# Nanobody design against a Bacteroidota glutaredoxin domain-containing protein

The target was a glutaredoxin domain-containing protein from a Bacteroidota bacterium.

Target sequence: MDFTICISPTCPTCISTLQSLEEMNVRLTVRNIDKSEHSLCPSPIIPALYQGHNLIAYGNDIIKYFDS

Starting nanobody, numbered sequentially along the chain: QVQLVESGGGPVEAGGSLRLSCAASGRTERINLMAWFRQAPGKEREFLSVLVWSDNSTSIADSVKGRFTMSRDPAKITVYLQMNGLKPEDTAVYYCAATTYTLDDNDYNDKFFNDWGQGTQVTVSS

Predicted structure:
Amino acid sequence: MDFTICISPTCPTCISTLQSLEEMNVRLTVRNIDKSEHSLCPSPIIPALYQGHNLIAYGNDIIKYFDS
Amino acid sequence: QVQLVESGGGPVEAGGSLRLSCAASGRTERINLMAWFRQAPGKEREFLSVLVWSDNSTSIADSVKGRFTMSRDPAKITVYLQMNGLKPEDTAVYYCAATTYTLDDNDYNDKFFNDWGQGTQVTVSS
Repeated sequence: MDFTICISPTCPTCISTLQSLEEMNVRLTVRNIDKSEHSLCPSPIIPALYQGHNLIAYGNDIIKYFDS
Repeated sequence: QVQLVESGGGPVEAGGSLRLSCAASGRTERINLMAWFRQAPGKEREFLSVLVWSDNSTSIADSVKGRFTMSRDPAKITVYLQMNGLKPEDTAVYYCAATTYTLDDNDYNDKFFNDWGQGTQVTVSS
């Protein structure tokens, strides 16, 4: 199970999402869109959760995905 | 949920050495990375070094490469920062940080670390 979250460190919602996921014991790879190739994080909306190349959820739906 | 406590800071003369320690307690089994940062007065927090807990590999920021070395104690959840050849510009509060995440592209932005110590002051006199 290999999840990646695409975020920016200047996005408050992204940072609060990371904090929430850590409290839920979710292990992730964090990818900073300010440093990464756009093709690795093509979503126009952040935070964006990927599994491989598949967009799983973005925004507030990320927490809901793990909370179910 | 991880407590980090730094120690070993203090005054030191230029050219001298210090060894900082950071002891972790609490829910330490999920730690993936431990890192050292510093913040000088009026400056942004600066990444110094990171250790990957699973394989003990380390990375050192170019600004301190050759002078600073990071290591860990294999028997306890403790990391060290050995600082040699200290300069007045190394004066700062030094922070230990930890995260459960993997950080892609070697981007050790301080916003991606979950847990932080209170810091220890290092003051290098000329």

All structures and binding effects here were predicted by computation, not measured in a laboratory.

## CDR3 and the target's strand

Round 1 tested T102L in the nanobody's CDR3, where the threonine lay against target T29 and formed backbone hydrogen bonds with target L28 and V30. Predicted affinity decreased. Leucine kept these contacts, but binder Y101 lost its hydrogen bond to the backbone of target E22.

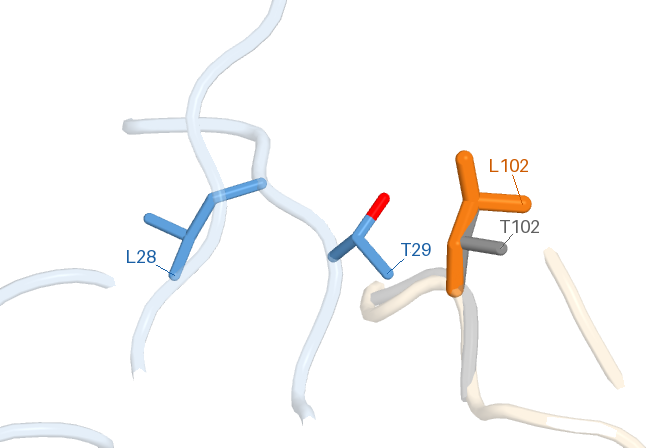
T102L with target L28 and T29, showing the old side chain in gray, the new one in orange and target residues in blue. These views use one predicted model apiece and draw its polar contacts as dashes; the discussion ignores those that don't recur across predictions.

Round 2 replaced the same threonine with methionine, T102M. This also lowered predicted affinity. The backbone pairing survived while contacts shifted elsewhere in CDR3. Threonine branches at its beta carbon, unlike either replacement, and may better support a strand-like backbone.

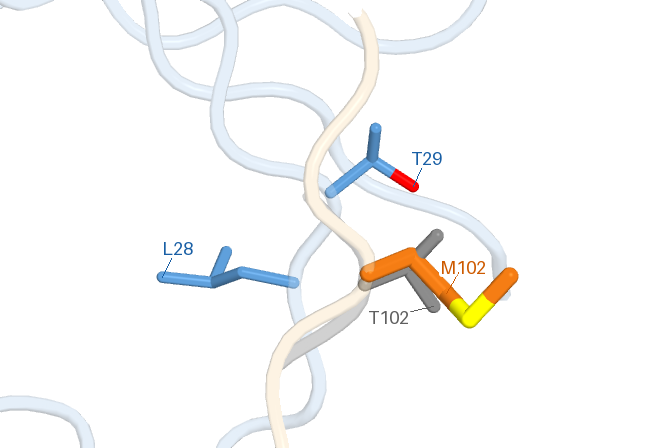
T102M beside target L28 and T29.

## Around target P9 and E22

Round 3 combined R30S in CDR1 with F112Y in CDR3. The arginine had bonded to target E22 and N25, and the phenylalanine had packed against target I7, P9, V30 and N32. Predicted affinity was essentially unchanged, so the parent sequence stayed. Serine made only a backbone hydrogen bond to target R27, while tyrosine exchanged target N32 for L18. A loss and a gain may have cancelled.

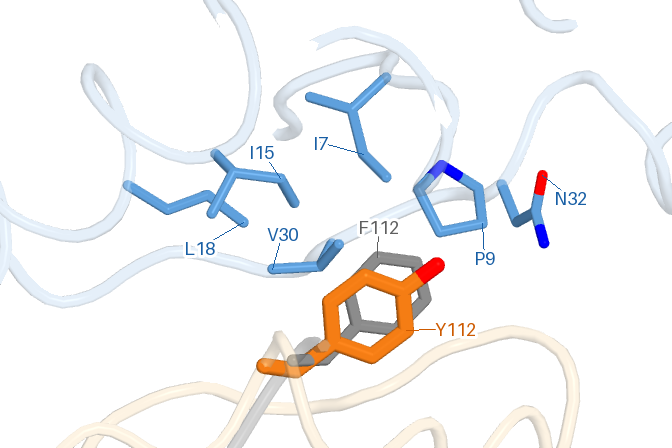
F112Y among target I7, P9, I15, L18, V30 and N32.

In round 4, N109W replaced a CDR3 asparagine resting on target P9. Predicted affinity fell sharply. No reliable binding pose emerged, perhaps because tryptophan was too bulky for this spot.

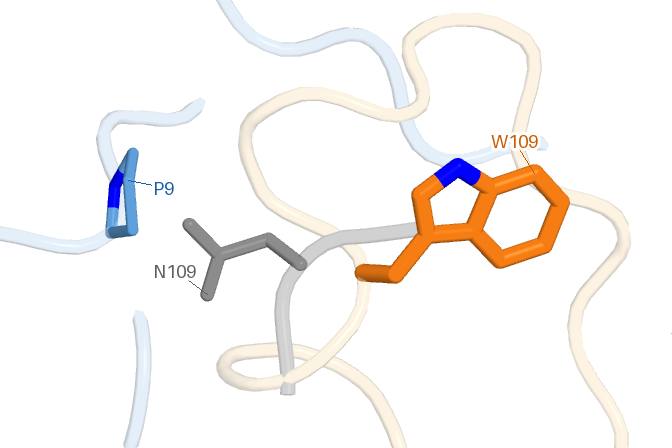
N109W laid onto the earlier design's pose, near target P9.

Round 5 paired F112T, at the ring contacting target I7, P9, V30 and N32, with N114R, at a CDR3 asparagine touching target E22. The decrease in predicted affinity was large, and the complex could not be modelled with confidence. Removing the ring from a mostly hydrophobic patch was a plausible cause, though the arginine may have contributed.

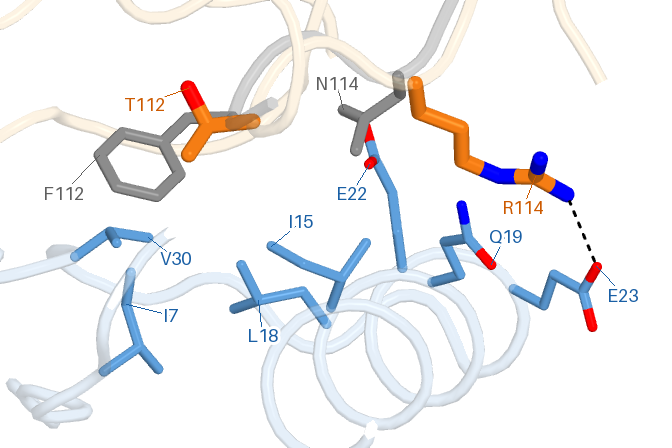
F112T and N114R with target I7, I15, L18, Q19, E22, E23 and V30.

Round 6 made T100S at a CDR3 residue that only grazed target E22. Predicted affinity held about level, and the threonine stayed. Serine's contact was equally faint, although binder E29 gained a backbone hydrogen bond to target R27. The lost methyl group apparently mattered little.

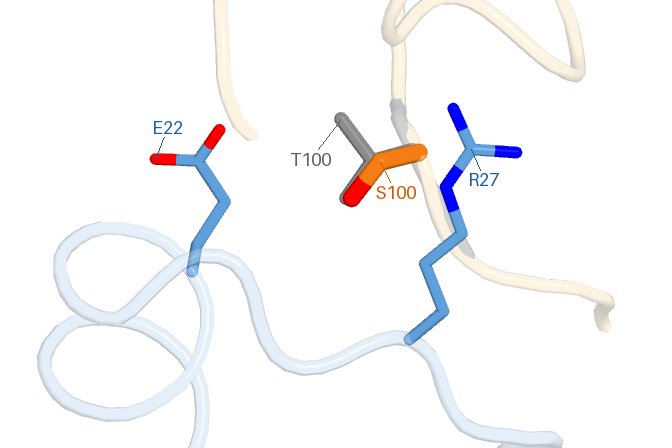
T100S near target E22 and R27.

## Around target R31, N32 and K35

Round 7 changed two CDR3 aspartates with D104T and D107V. Binder D104 had paired with the backbone of target V30, touched T29 and formed a salt bridge with R31, while binder D107 had hydrogen-bonded to target N32 and touched K35. Predicted affinity dropped. The backbone pairing held, but the salt bridge and the bond to target N32 disappeared, suggesting that this positively charged region suited acidic partners.

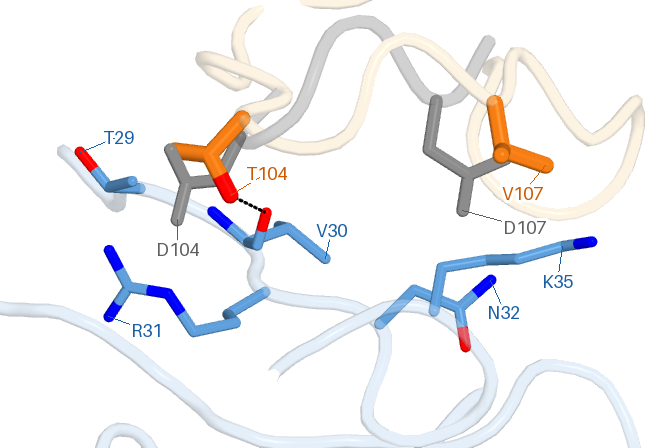
D104T and D107V with target T29, V30, R31, N32 and K35.

Round 8 introduced L103Y, where leucine had packed on target V30, and D107Y, at the aspartate beside target N32 and K35. A steep decrease in predicted affinity followed, with no dependable pose. Either ring could have crowded the interface, and a negative charge was lost too.

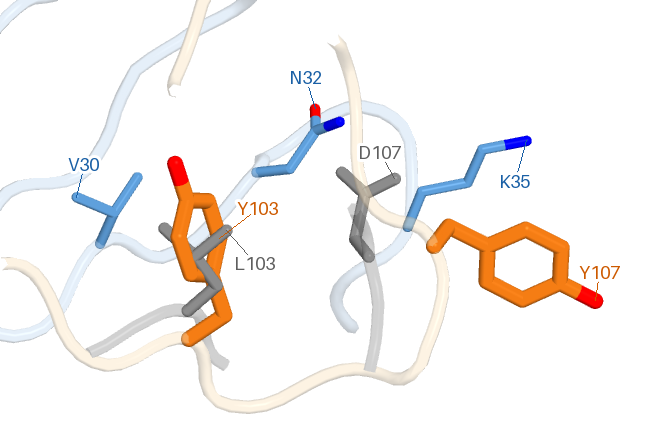
D107Y and L103Y with target V30, N32 and K35.

Round 9 combined N32G, at a binder CDR1 residue with no stable target contact, and D107P, at the partner of target N32 and K35. Predicted affinity again decreased greatly, and the nanobody's placement was uncertain. Proline removed the carboxylate and may have distorted CDR3, while glycine may have loosened CDR1.

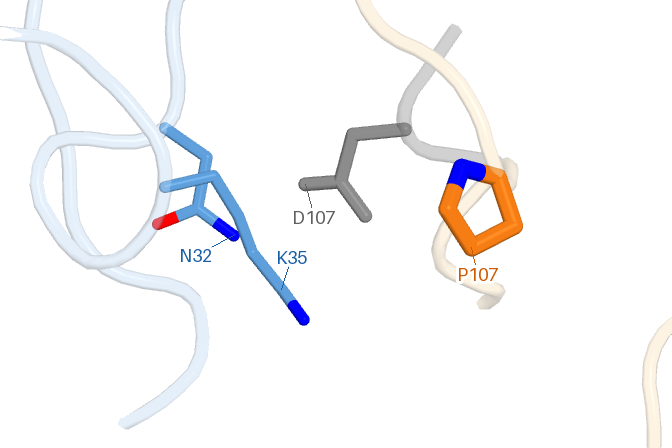
D107P laid onto the earlier design's pose, beside target N32 and K35.

## The target's helix face

Round 10 joined T100G, at the threonine brushing target E22, with F112Y, at the ring over target I7, P9, V30 and N32. Predicted affinity increased, and this design became the parent sequence. Binder G100 hydrogen-bonded through its backbone to target E22, as binder T99 also gained a bond to that residue and binder R30 lost its salt bridge. Tyrosine left target N32 and reached I15 and L18. Glycine may have let the loop approach the helix more closely, but neither substitution was tested alone.

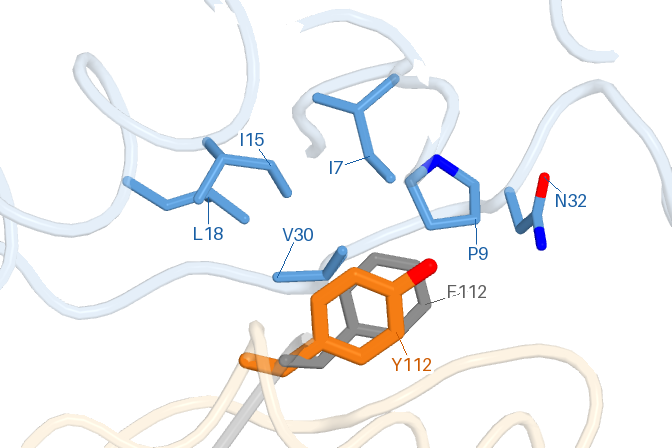
F112Y surrounded by target I7, P9, I15, L18, V30 and N32.

In round 11, Y101F removed the hydroxyl from a CDR3 tyrosine that had packed on target L18, E22, L28 and V30 and hydrogen-bonded to the backbone of L18 and E22. Predicted affinity rose, and the substitution was carried forward. Phenylalanine gave up the hydrogen bonds, kept the packing and added target L21. This leucine-rich pocket probably preferred a wholly nonpolar ring.

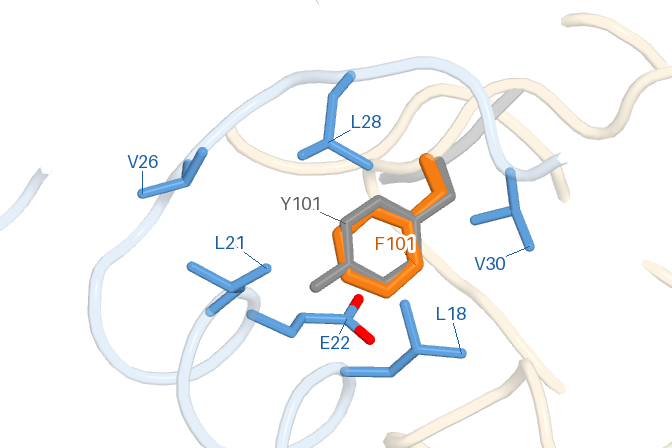
Y101F among target L18, L21, E22, V26, L28 and V30.

Round 12 tested D107K and N114Y. In this parent sequence, the aspartate bonded to target N32 and formed a salt bridge with K35, while the asparagine touched target E22. The pair caused a large decrease in predicted affinity. Tyrosine spread over target L18, Q19 and E22, but binder T99 and G100 lost their bonds to E22. Lysine kept only a contact with target K35. Both charge repulsion and crowding at the helix may have contributed.

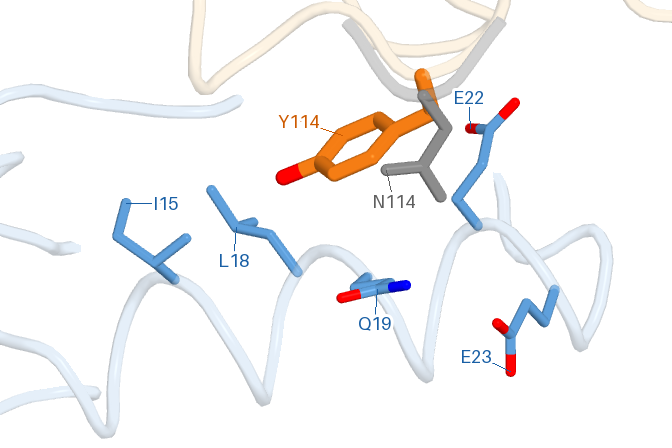
N114Y with target I15, L18, Q19, E22 and E23.

Round 13 made F101D and Y112A, replacing the ring between target L18, L21, E22, L28 and V30 and the ring covering target I7, P9, L18 and V30. Predicted affinity plunged, and no credible pose remained. The pair probably stripped away the hydrophobic core of the interface while placing a charge in a nonpolar pocket.

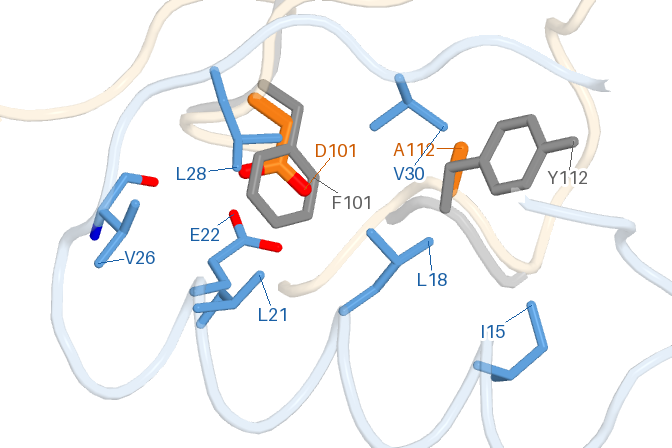
F101D and Y112A laid onto the earlier design's pose, with target I15, L18, L21, E22, V26, L28 and V30.

## The target's loops and adjoining strand

In round 14, D107E lengthened the acidic side chain bonded to target N32 and K35. Predicted affinity went down. Glutamate scarcely reached either residue, suggesting that the site needed aspartate's shorter geometry as well as its charge.

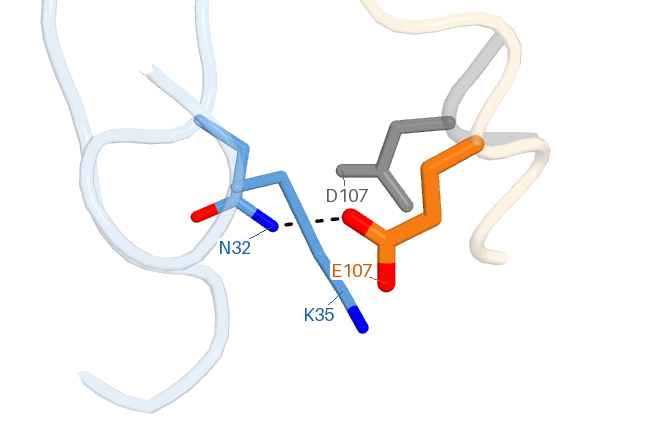
D107E beside target N32 and K35.

Round 15 altered CDR1 with E29K and R30F. Both original residues had backbone hydrogen bonds to target R27, and the arginine also bonded to target N25 and the backbone of E22. The result was lower predicted affinity. Lysine preserved its backbone bond, but phenylalanine merely rested on target N25. The lost hydrogen bonds, or the added positive charge near target R27, could explain the decrease.

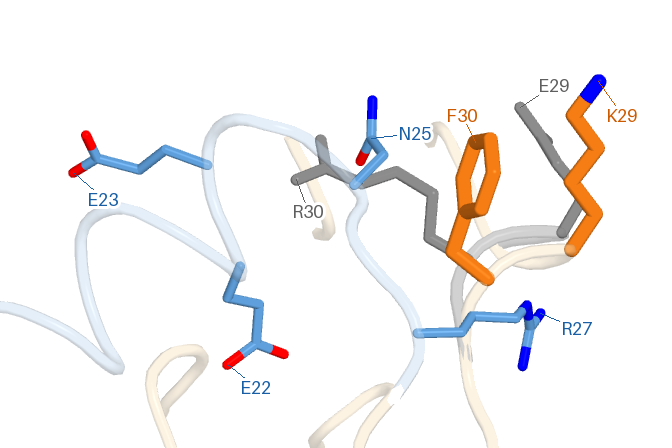
R30F and E29K with target E22, E23, N25 and R27.

Round 16 tried K111R at a CDR3 lysine lying against target I15. Predicted affinity barely moved, and the lysine was kept. Arginine retained the contact and added a hydrogen bond to the backbone of target P9, which may have offered little advantage over bonding to water.

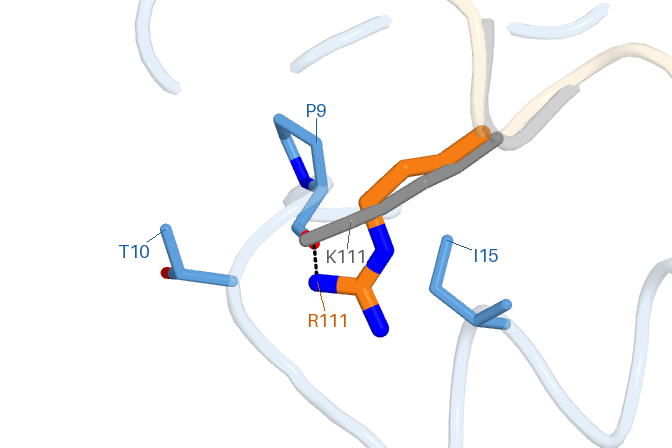
K111R with target P9, T10 and I15.

Round 17 combined L103I, at the leucine touching target V30, with D104E, at the aspartate engaging target T29, V30 and R31. Predicted affinity increased, and both substitutions were adopted. Glutamate kept the same interactions, including the salt bridge to target R31, while isoleucine only skimmed target V30. These contacts did not explain the gain.

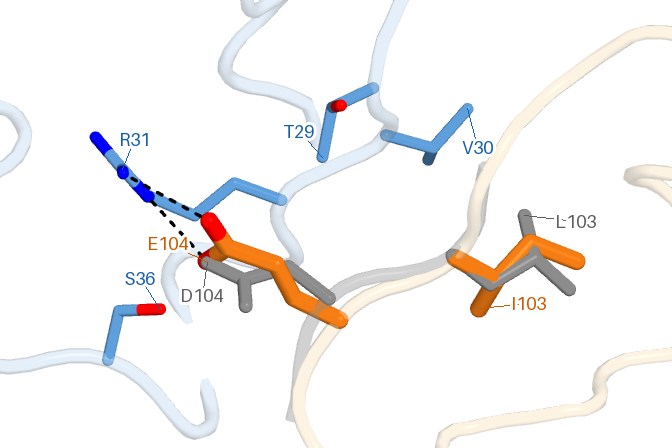
D104E and L103I with target T29, V30, R31 and S36.

## The resulting interface

The best design carried T100G, Y101F, L103I, D104E and F112Y. Its predicted affinity was far higher than that of the starting nanobody, and its interface was modelled with confidence.

Final sequence: QVQLVESGGGPVEAGGSLRLSCAASGRTERINLMAWFRQAPGKEREFLSVLVWSDNSTSIADSVKGRFTMSRDPAKITVYLQMNGLKPEDTAVYYCAATGFTIEDNDYNDKYFNDWGQGTQVTVSS

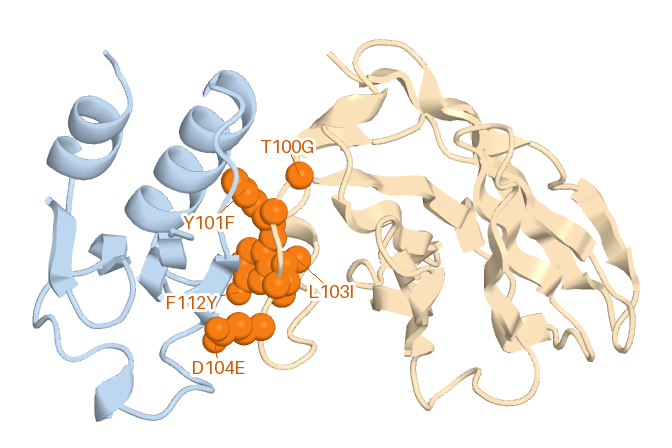
The whole final complex, with the target pale blue, the binder pale orange and side chains that differ from the start as orange spheres.

The predictions favored an interface carried mainly by CDR3, with aromatic rings at binder positions 101 and 112. Phenylalanine suited the pocket of target L18, L21, L28 and V30, and tyrosine covered target I7, P9, L18 and V30. Glycine at binder position 100, introduced alongside that tyrosine, allowed a backbone bond to target E22.

Along the strand, the models favored threonine at binder position 102 and an acidic residue at 104 facing target R31, best seen as glutamate beside isoleucine at 103. Binder position 107 did best as aspartate, facing target N32 and K35, and binder R30 supplied hydrogen bonds to target E22 and N25.

The predictions argued against leucine or methionine at binder position 102, tryptophan at 109 and replacing D107, even with glutamate. Designs that removed the aromatic rings or put large side chains at 103 or 114 also fared poorly, though those substitutions were tested only in pairs.